Changing a minibinder against a PRC-barrel protein

The surface this binder covers is a patch of strands and loops on a PRC-barrel domain-containing protein from Bacillaceae, with exposed hydrophobic side chains flanked by charged ones. The binder has 64 residues and two helices. Structures and effects on binding all come from a prediction model; none is a laboratory measurement.

Target sequence: MRTVQALIGLPVISNTTGHEHGRVVDALFDGKEVVGLTVKRTHLFAQHAFLPISEIAHAGQEAVMIAGEQALKPFNREQKMLHPIHTGRRRFKGKPLLSEEGETLGLVEDVYFNVELGTIIGYEVTDGWLSDIKEGRKVVKGQHLVISKERAILSL

Starting binder: DNEAKIEMFESGKKHLEERFEKLLEEKKKQGKSPDDPEVQKLVKNYKKAMADLDAELDLAKKNQ

Computed backbone of the complex, before any changes:
Amino acid sequence: MRTVQALIGLPVISNTTGHEHGRVVDALFDGKEVVGLTVKRTHLFAQHAFLPISEIAHAGQEAVMIAGEQALKPFNREQKMLHPIHTGRRRFKGKPLLSEEGETLGLVEDVYFNVELGTIIGYEVTDGWLSDIKEGRKVVKGQHLVISKERAILSL
Amino acid sequence: DNEAKIEMFESGKKHLEERFEKLLEEKKKQGKSPDDPEVQKLVKNYKKAMADLDAELDLAKKNQ
Repeated sequence: MRTVQALIGLPVISNTTGHEHGRVVDALFDGKEVVGLTVKRTHLFAQHAFLPISEIAHAGQEAVMIAGEQALKPFNREQKMLHPIHTGRRRFKGKPLLSEEGETLGLVEDVYFNVELGTIIGYEVTDGWLSDIKEGRKVVKGQHLVISKERAILSL
Repeated sequence: DNEAKIEMFESGKKHLEERFEKLLEEKKKQGKSPDDPEVQKLVKNYKKAMADLDAELDLAKKNQ
């Protein structure tokens, strides 16, 4: 089990050549599962690539391992319809998370998931930095989400 | 909250199992057998993910 934050900045390395092909900058999900990672390629001015969960050979503590450069896919319209977790205007982090009944549970800070299958385990939420210092951040069990620009709502 | 973590990990195990069953069924519909390398990788990944959750759950229960 990993958090998305723990993956950010990790090098993406080929386990056949040892070459670094990029660095993780985000994860993408569809409201149900983490579908893949956003990778900033090492080539200057290259567009970001999409790394599908199924193309990850191993997610180590210090690197994300792939079989080769072919694991990095074009970042096209399909990937742009997914929800980025940590970066950009549409990012999930920072959105209010609401219960099905409309109660605010907190602001999204991170996502716990299994890298092997992309299964979301839970959400980390905050009520503010004072509450985080006194009581720590809260965890919410993984449920499917209805996501808008303004908020995310737990769905059955 | 330790109780919230236990609930999260228990729910996570159920979702992981459901995800695994869905992916396995998709491989079967593609005509793949248990011997197929993709099926073997899926099973290995599922077992690792479940073992990691079991470890997290055990730690959370010991800290109650």

Initially, binder M8 lies against target Y112, I121, G122, V139 and K141, while binder L16 and Y46 meet target L117. Each candidate is compared with the parent sequence, meaning the best design so far. Residues belong to the binder unless marked as the target's.

1. K48R gives higher predicted affinity and becomes the parent sequence. On helix 2, lysine forms a salt bridge with target E116, whereas arginine only grazes target E116 and H58. The benefit may be indirect: D52 no longer sits near the like charge of target E116, L16 reaches target N114, and R19 hydrogen-bonds to the backbone of target L117.

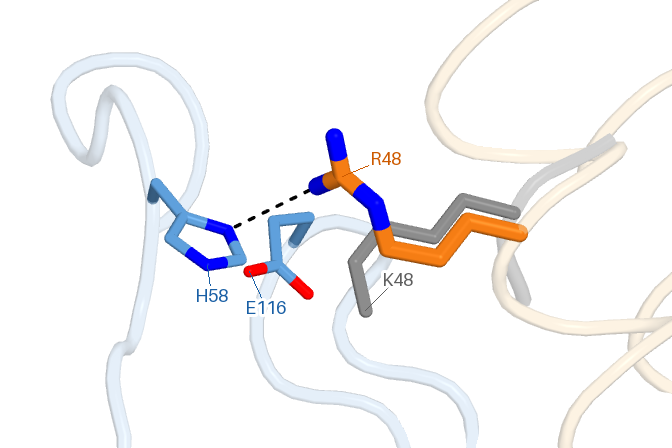
K48R beside target H58 and E116, with the old side chain gray, the new one orange and target residues blue. Each close-up shows one of several predicted models, with close polar atoms joined by dashes; some don't hold up in repeat predictions, and the text doesn't count them.

2. With A4G, M8F and K41R, predicted affinity is far lower. F8 keeps most of methionine's partners but trades target Y112 for M1, and L53 and E56 lose their target contacts. R41 gains a hydrogen bond to the target S54 backbone. A rigid ring may fit worse than flexible methionine, though glycine could also loosen helix 1.

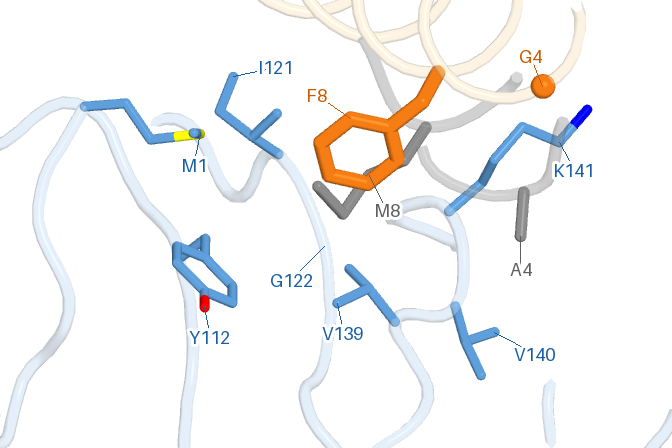
M8F and A4G with target M1, Y112, I121, G122, V139 and K141.

3. H15V and K41T leave predicted affinity much lower. H15, on helix 1, hydrogen-bonds to the backbone of target G142; valine's side chain cannot, and rests against target T119 instead. T41 makes no lasting contact. The missing bond is a plausible cause, but neither substitution is isolated.

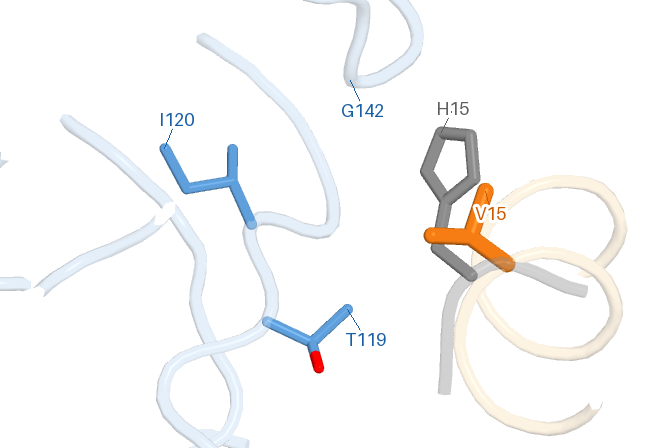
H15V near target T119, I120 and G142.

4. Predicted affinity is higher with K5Y and H15N, and both enter the parent sequence. Asparagine keeps the bond to target G142 and adds another to the backbone of target I120, as suits an amide that can both donate and accept. Y5 settles against target V139, which lysine only brushed. Either or both could be responsible.

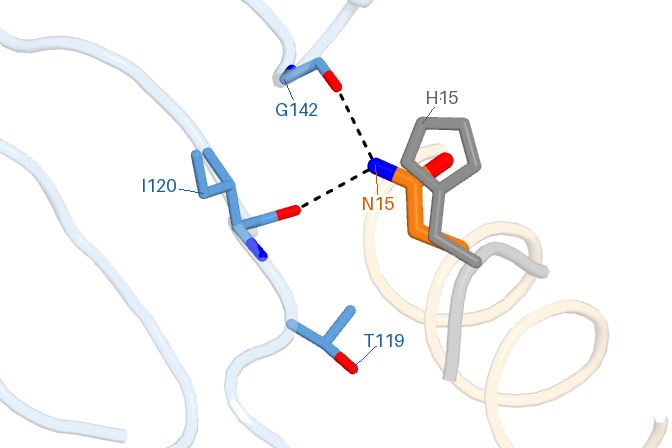
H15N beside target T119, I120 and G142.

5. E3Q with R19N leaves predicted affinity about the same, so the parent sequence stays. Position 3 has no steady contact either way. N19 retains arginine's contact with target E33 and its bond to the target L117 backbone, adding one to target T119. Positive charge appears dispensable here.

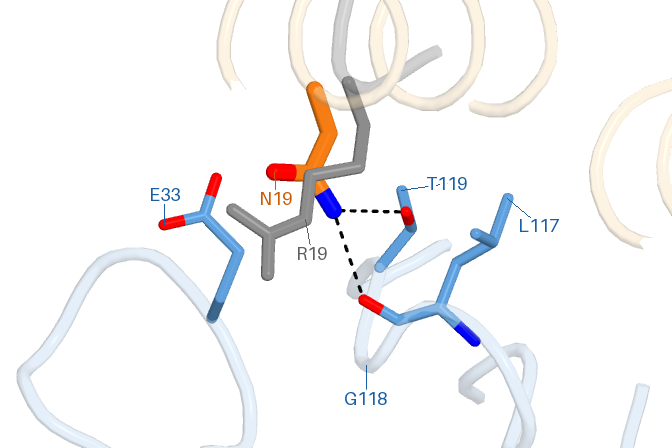
R19N among target E33, L117, G118 and T119.

6. L16S and R19F also make little difference to predicted affinity. Serine gives up leucine's contact with target I121 but hydrogen-bonds to target N114, while F19 lies against target E33 and L117. N15 loses its bond to target I120. Gains and losses may cancel.

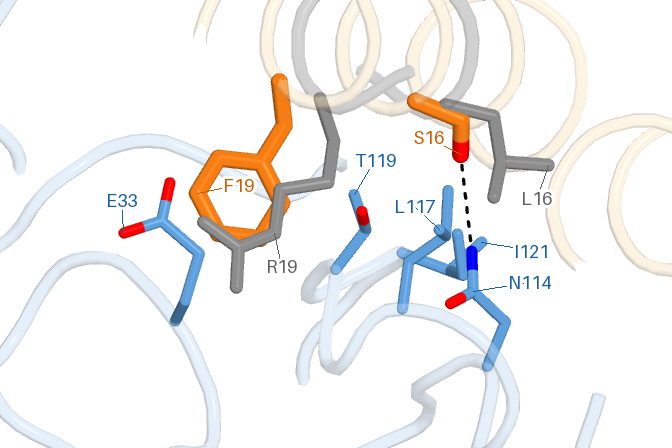
L16S and R19F with target E33, N114, L117, T119 and I121.

7. D36H, A49G and E56H yield higher predicted affinity, and all three join the parent sequence. Their own contacts hardly explain it: loop position 36 stays off the target, 49 still skims target N114, and 56 still meets target M1. Elsewhere, L16 and L23 gain contact with target L117, and K41 bonds to the target I56 backbone, suggesting a subtle reseating of the helices.

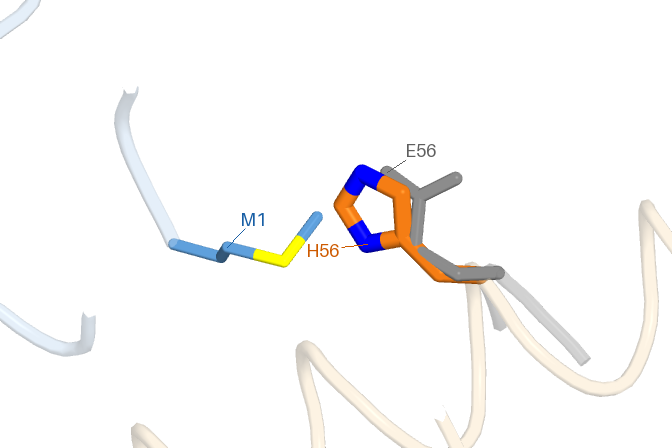
E56H next to target M1.

8. For L23R, R48F and H56I, predicted affinity is lower. R23 largely leaves target L117, and F48 exchanges a hydrogen bond with target H58 for contact with target E116. I56 still meets target M1. At a distance, E7 loses its salt bridge to target K141, so the damage may be spread out.

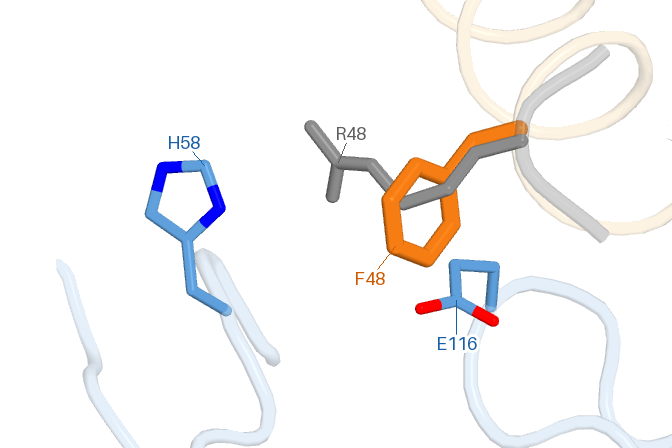
R48F beside target H58 and E116.

9. L23E alone results in lower predicted affinity. Leucine, on helix 1, covers target L117, while glutamate makes no steady contact. The bonds from R19 and K41 to the target L117 and I56 backbones also disappear. A carboxylate is probably a poor partner for that exposed leucine.

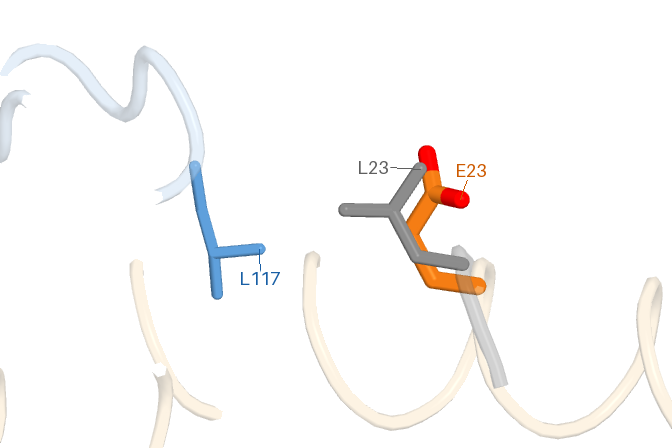
L23E near target L117.

10. With L16K and K47A, predicted affinity is far lower, and the binder cannot be placed reliably. K47 has no steady target contact in the parent sequence, while L16 sits among target N114, L117 and T119. Putting a charge in that enclosed spot is the likelier problem, though alanine's part is untested.

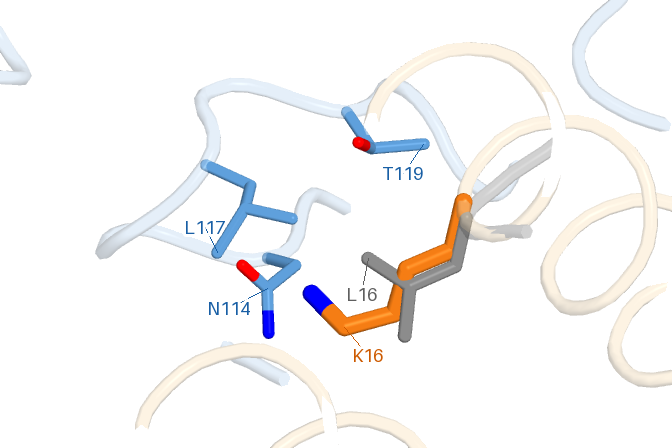
L16K laid onto the parent sequence's pose, with target N114, L117 and T119.

11. R48S leaves predicted affinity essentially unchanged, and arginine is retained. Serine loses both the hydrogen bond and the packing with target H58, so these seem to contribute little. That fits an indirect benefit in candidate 1.

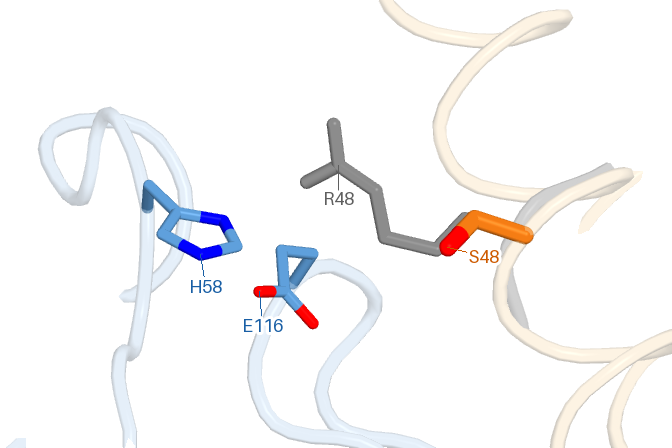
R48S with target H58 and E116.

12. L42I plus L53K gives much lower predicted affinity. No dependable binding mode emerges. In the parent sequence, these helix 2 leucines touch target L117 and I121, respectively. Lysine beside a hydrophobic isoleucine is likely costly, and beta-branching at 42 could disturb the helix too.

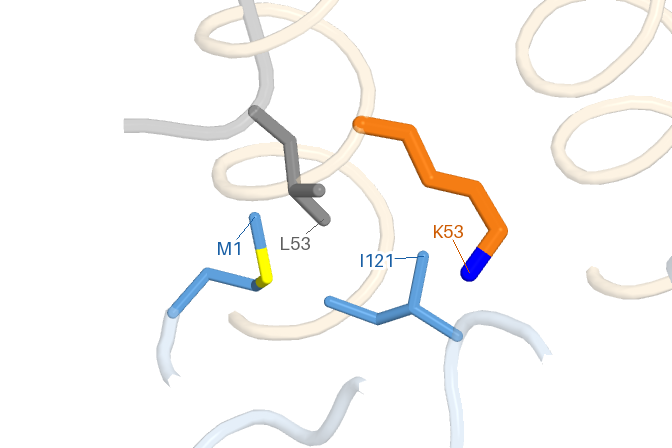
L53K near target M1 and I121.

13. Predicted affinity is far lower for E7P and L23P. P7 loses the salt bridge with target K141, and P23 comes away from target L117. Proline also lacks the backbone NH needed for helical hydrogen bonding, so distortion of helix 1 may matter more than either contact.

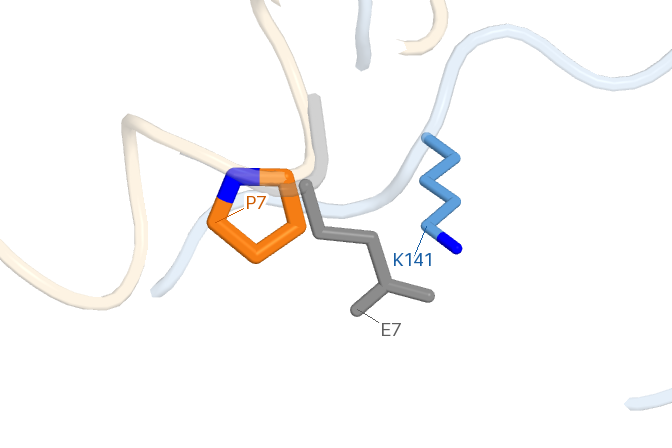
E7P beside target K141.

14. A4F, M8F and L16W likewise give far lower predicted affinity. The model finds no convincing placement, so the new contacts are unknown. Three aromatic rings on the binding face of helix 1 may overcrowd it. M8F also appears in candidate 2, which raises suspicion without isolating it.

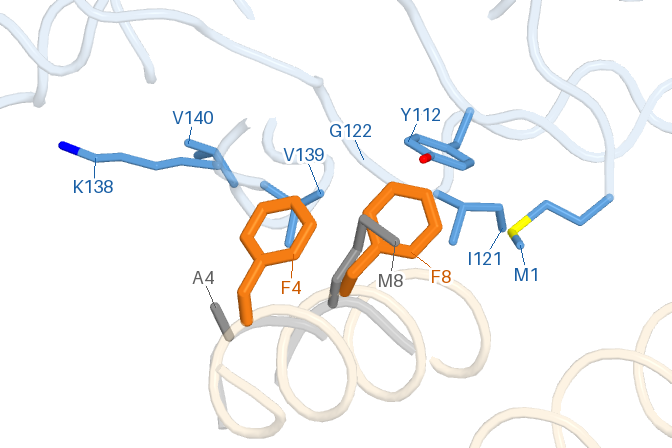
M8F and A4F laid onto the parent sequence's pose, with target M1, Y112, I121, G122 and V139.

15. E7D keeps predicted affinity about level and is not adopted. The shorter aspartate only grazes target K141 and no longer forms the salt bridge. That ion pair seems optional, perhaps because water competes well for exposed charges.

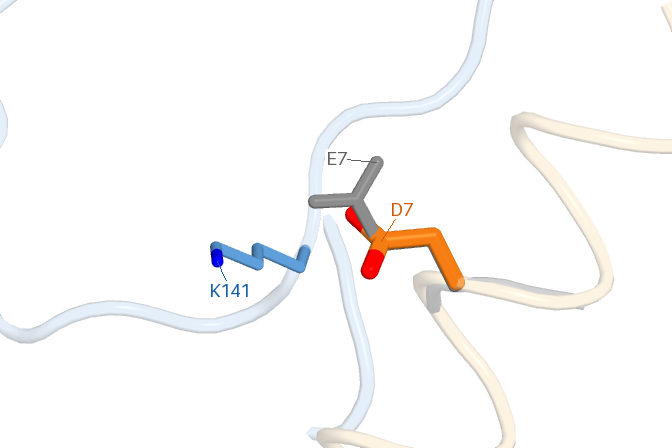
E7D next to target K141.

16. A4Y, R19T and K41L produce no clear change in predicted affinity. Y4 remains marginal to target V139. T19 keeps contact with target L117 and bonds to target T119, while L41 gives up the bonds to the target S54 and I56 backbones. A new salt bridge between K22 and target E33 may compensate.

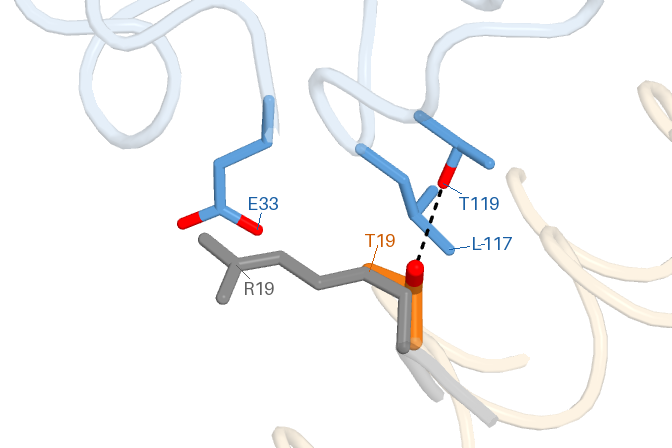
R19T among target E33, L117 and T119.

17. F9R, L16N and R48K make predicted affinity much lower. R9 still touches target M1, and K48 still bonds to target H58. N16 bonds to target T119 but leaves target L117. Losing two hydrophobic side chains may be the cause, although the tolerated serine in candidate 6 argues against blaming polarity at 16 alone.

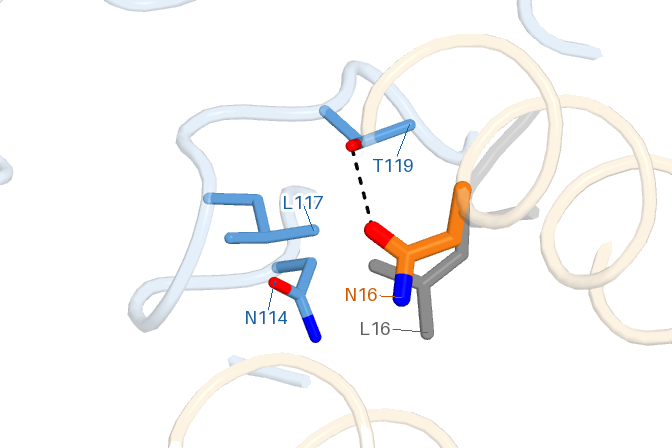
L16N with target N114, L117 and T119.

18. With L16I and R48L, predicted affinity is lower. Isoleucine touches target I121 in place of L117, and L23 and L42 also lose target L117. L48 makes no steady contact, but neither does the tolerated S48. That points tentatively to the side chain's shape at 16.

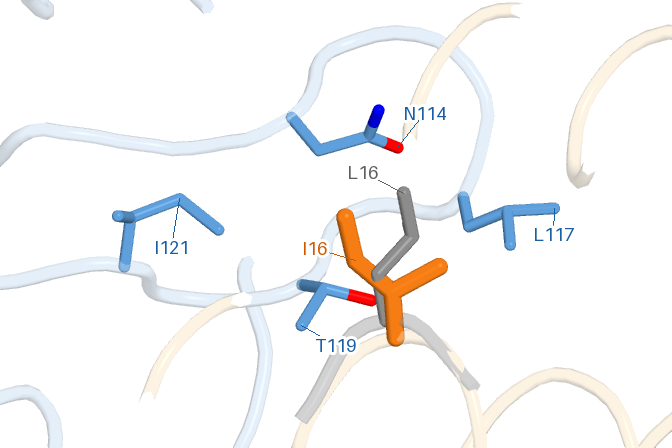
L16I with target N114, L117, T119 and I121.

19. R19H and R48K leave predicted affinity roughly where it is, and neither is kept. H19 stays against target E33 and L117, with a hydrogen bond to target T119 replacing the one to the target L117 backbone. K48 bonds to target H58 and restores the salt bridge with target E116, without evident net benefit.

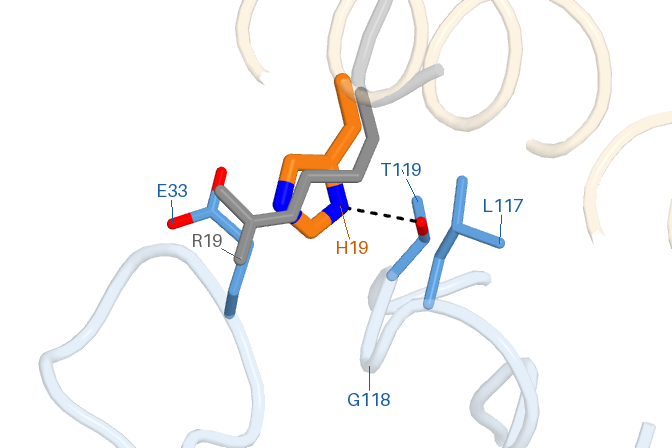
R19H among target E33, L117, G118 and T119.

The best design overall is candidate 7, carrying K5Y, H15N, D36H, K48R, A49G and E56H. Its predicted affinity is far higher than the starting binder's, and its interface is modelled with confidence.

Final binder: DNEAYIEMFESGKKNLEERFEKLLEEKKKQGKSPDHPEVQKLVKNYKRGMADLDAHLDLAKKNQ

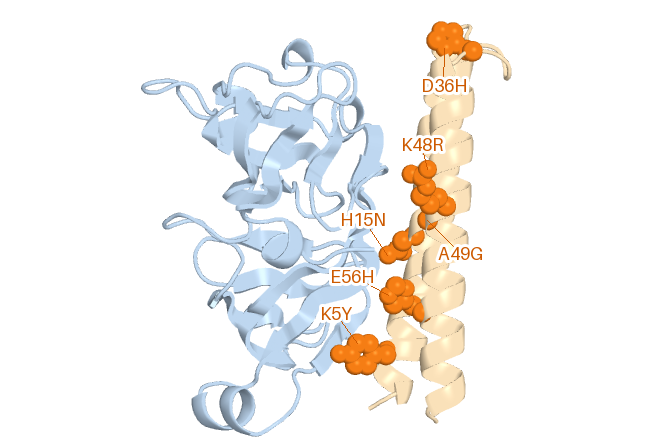
The final complex, with the target pale blue, the binder pale orange and side chains that differ from the start as orange spheres.

For this target, the predictions favor hydrophobic cover over two areas. Target L117 is surrounded by binder L16, L23 and L42, with the clearest single-substitution evidence at 23. The area around target Y112, I121 and V139 takes flexible M8, flanked by Y5 and L53. Between them, the modelled interface suits a polar side chain such as N15 that can bond to the backbone of target I120 and G142.

Binder position 19 accepts varied side chains, and the contacts of E7 and R48 can be lost with little predicted cost. The predictions argue against charge at 23 and, less certainly because those substitutions come in combinations, against lysine at 16 or 53, large rings at 8 or 16, valine at 15, and proline within helix 1.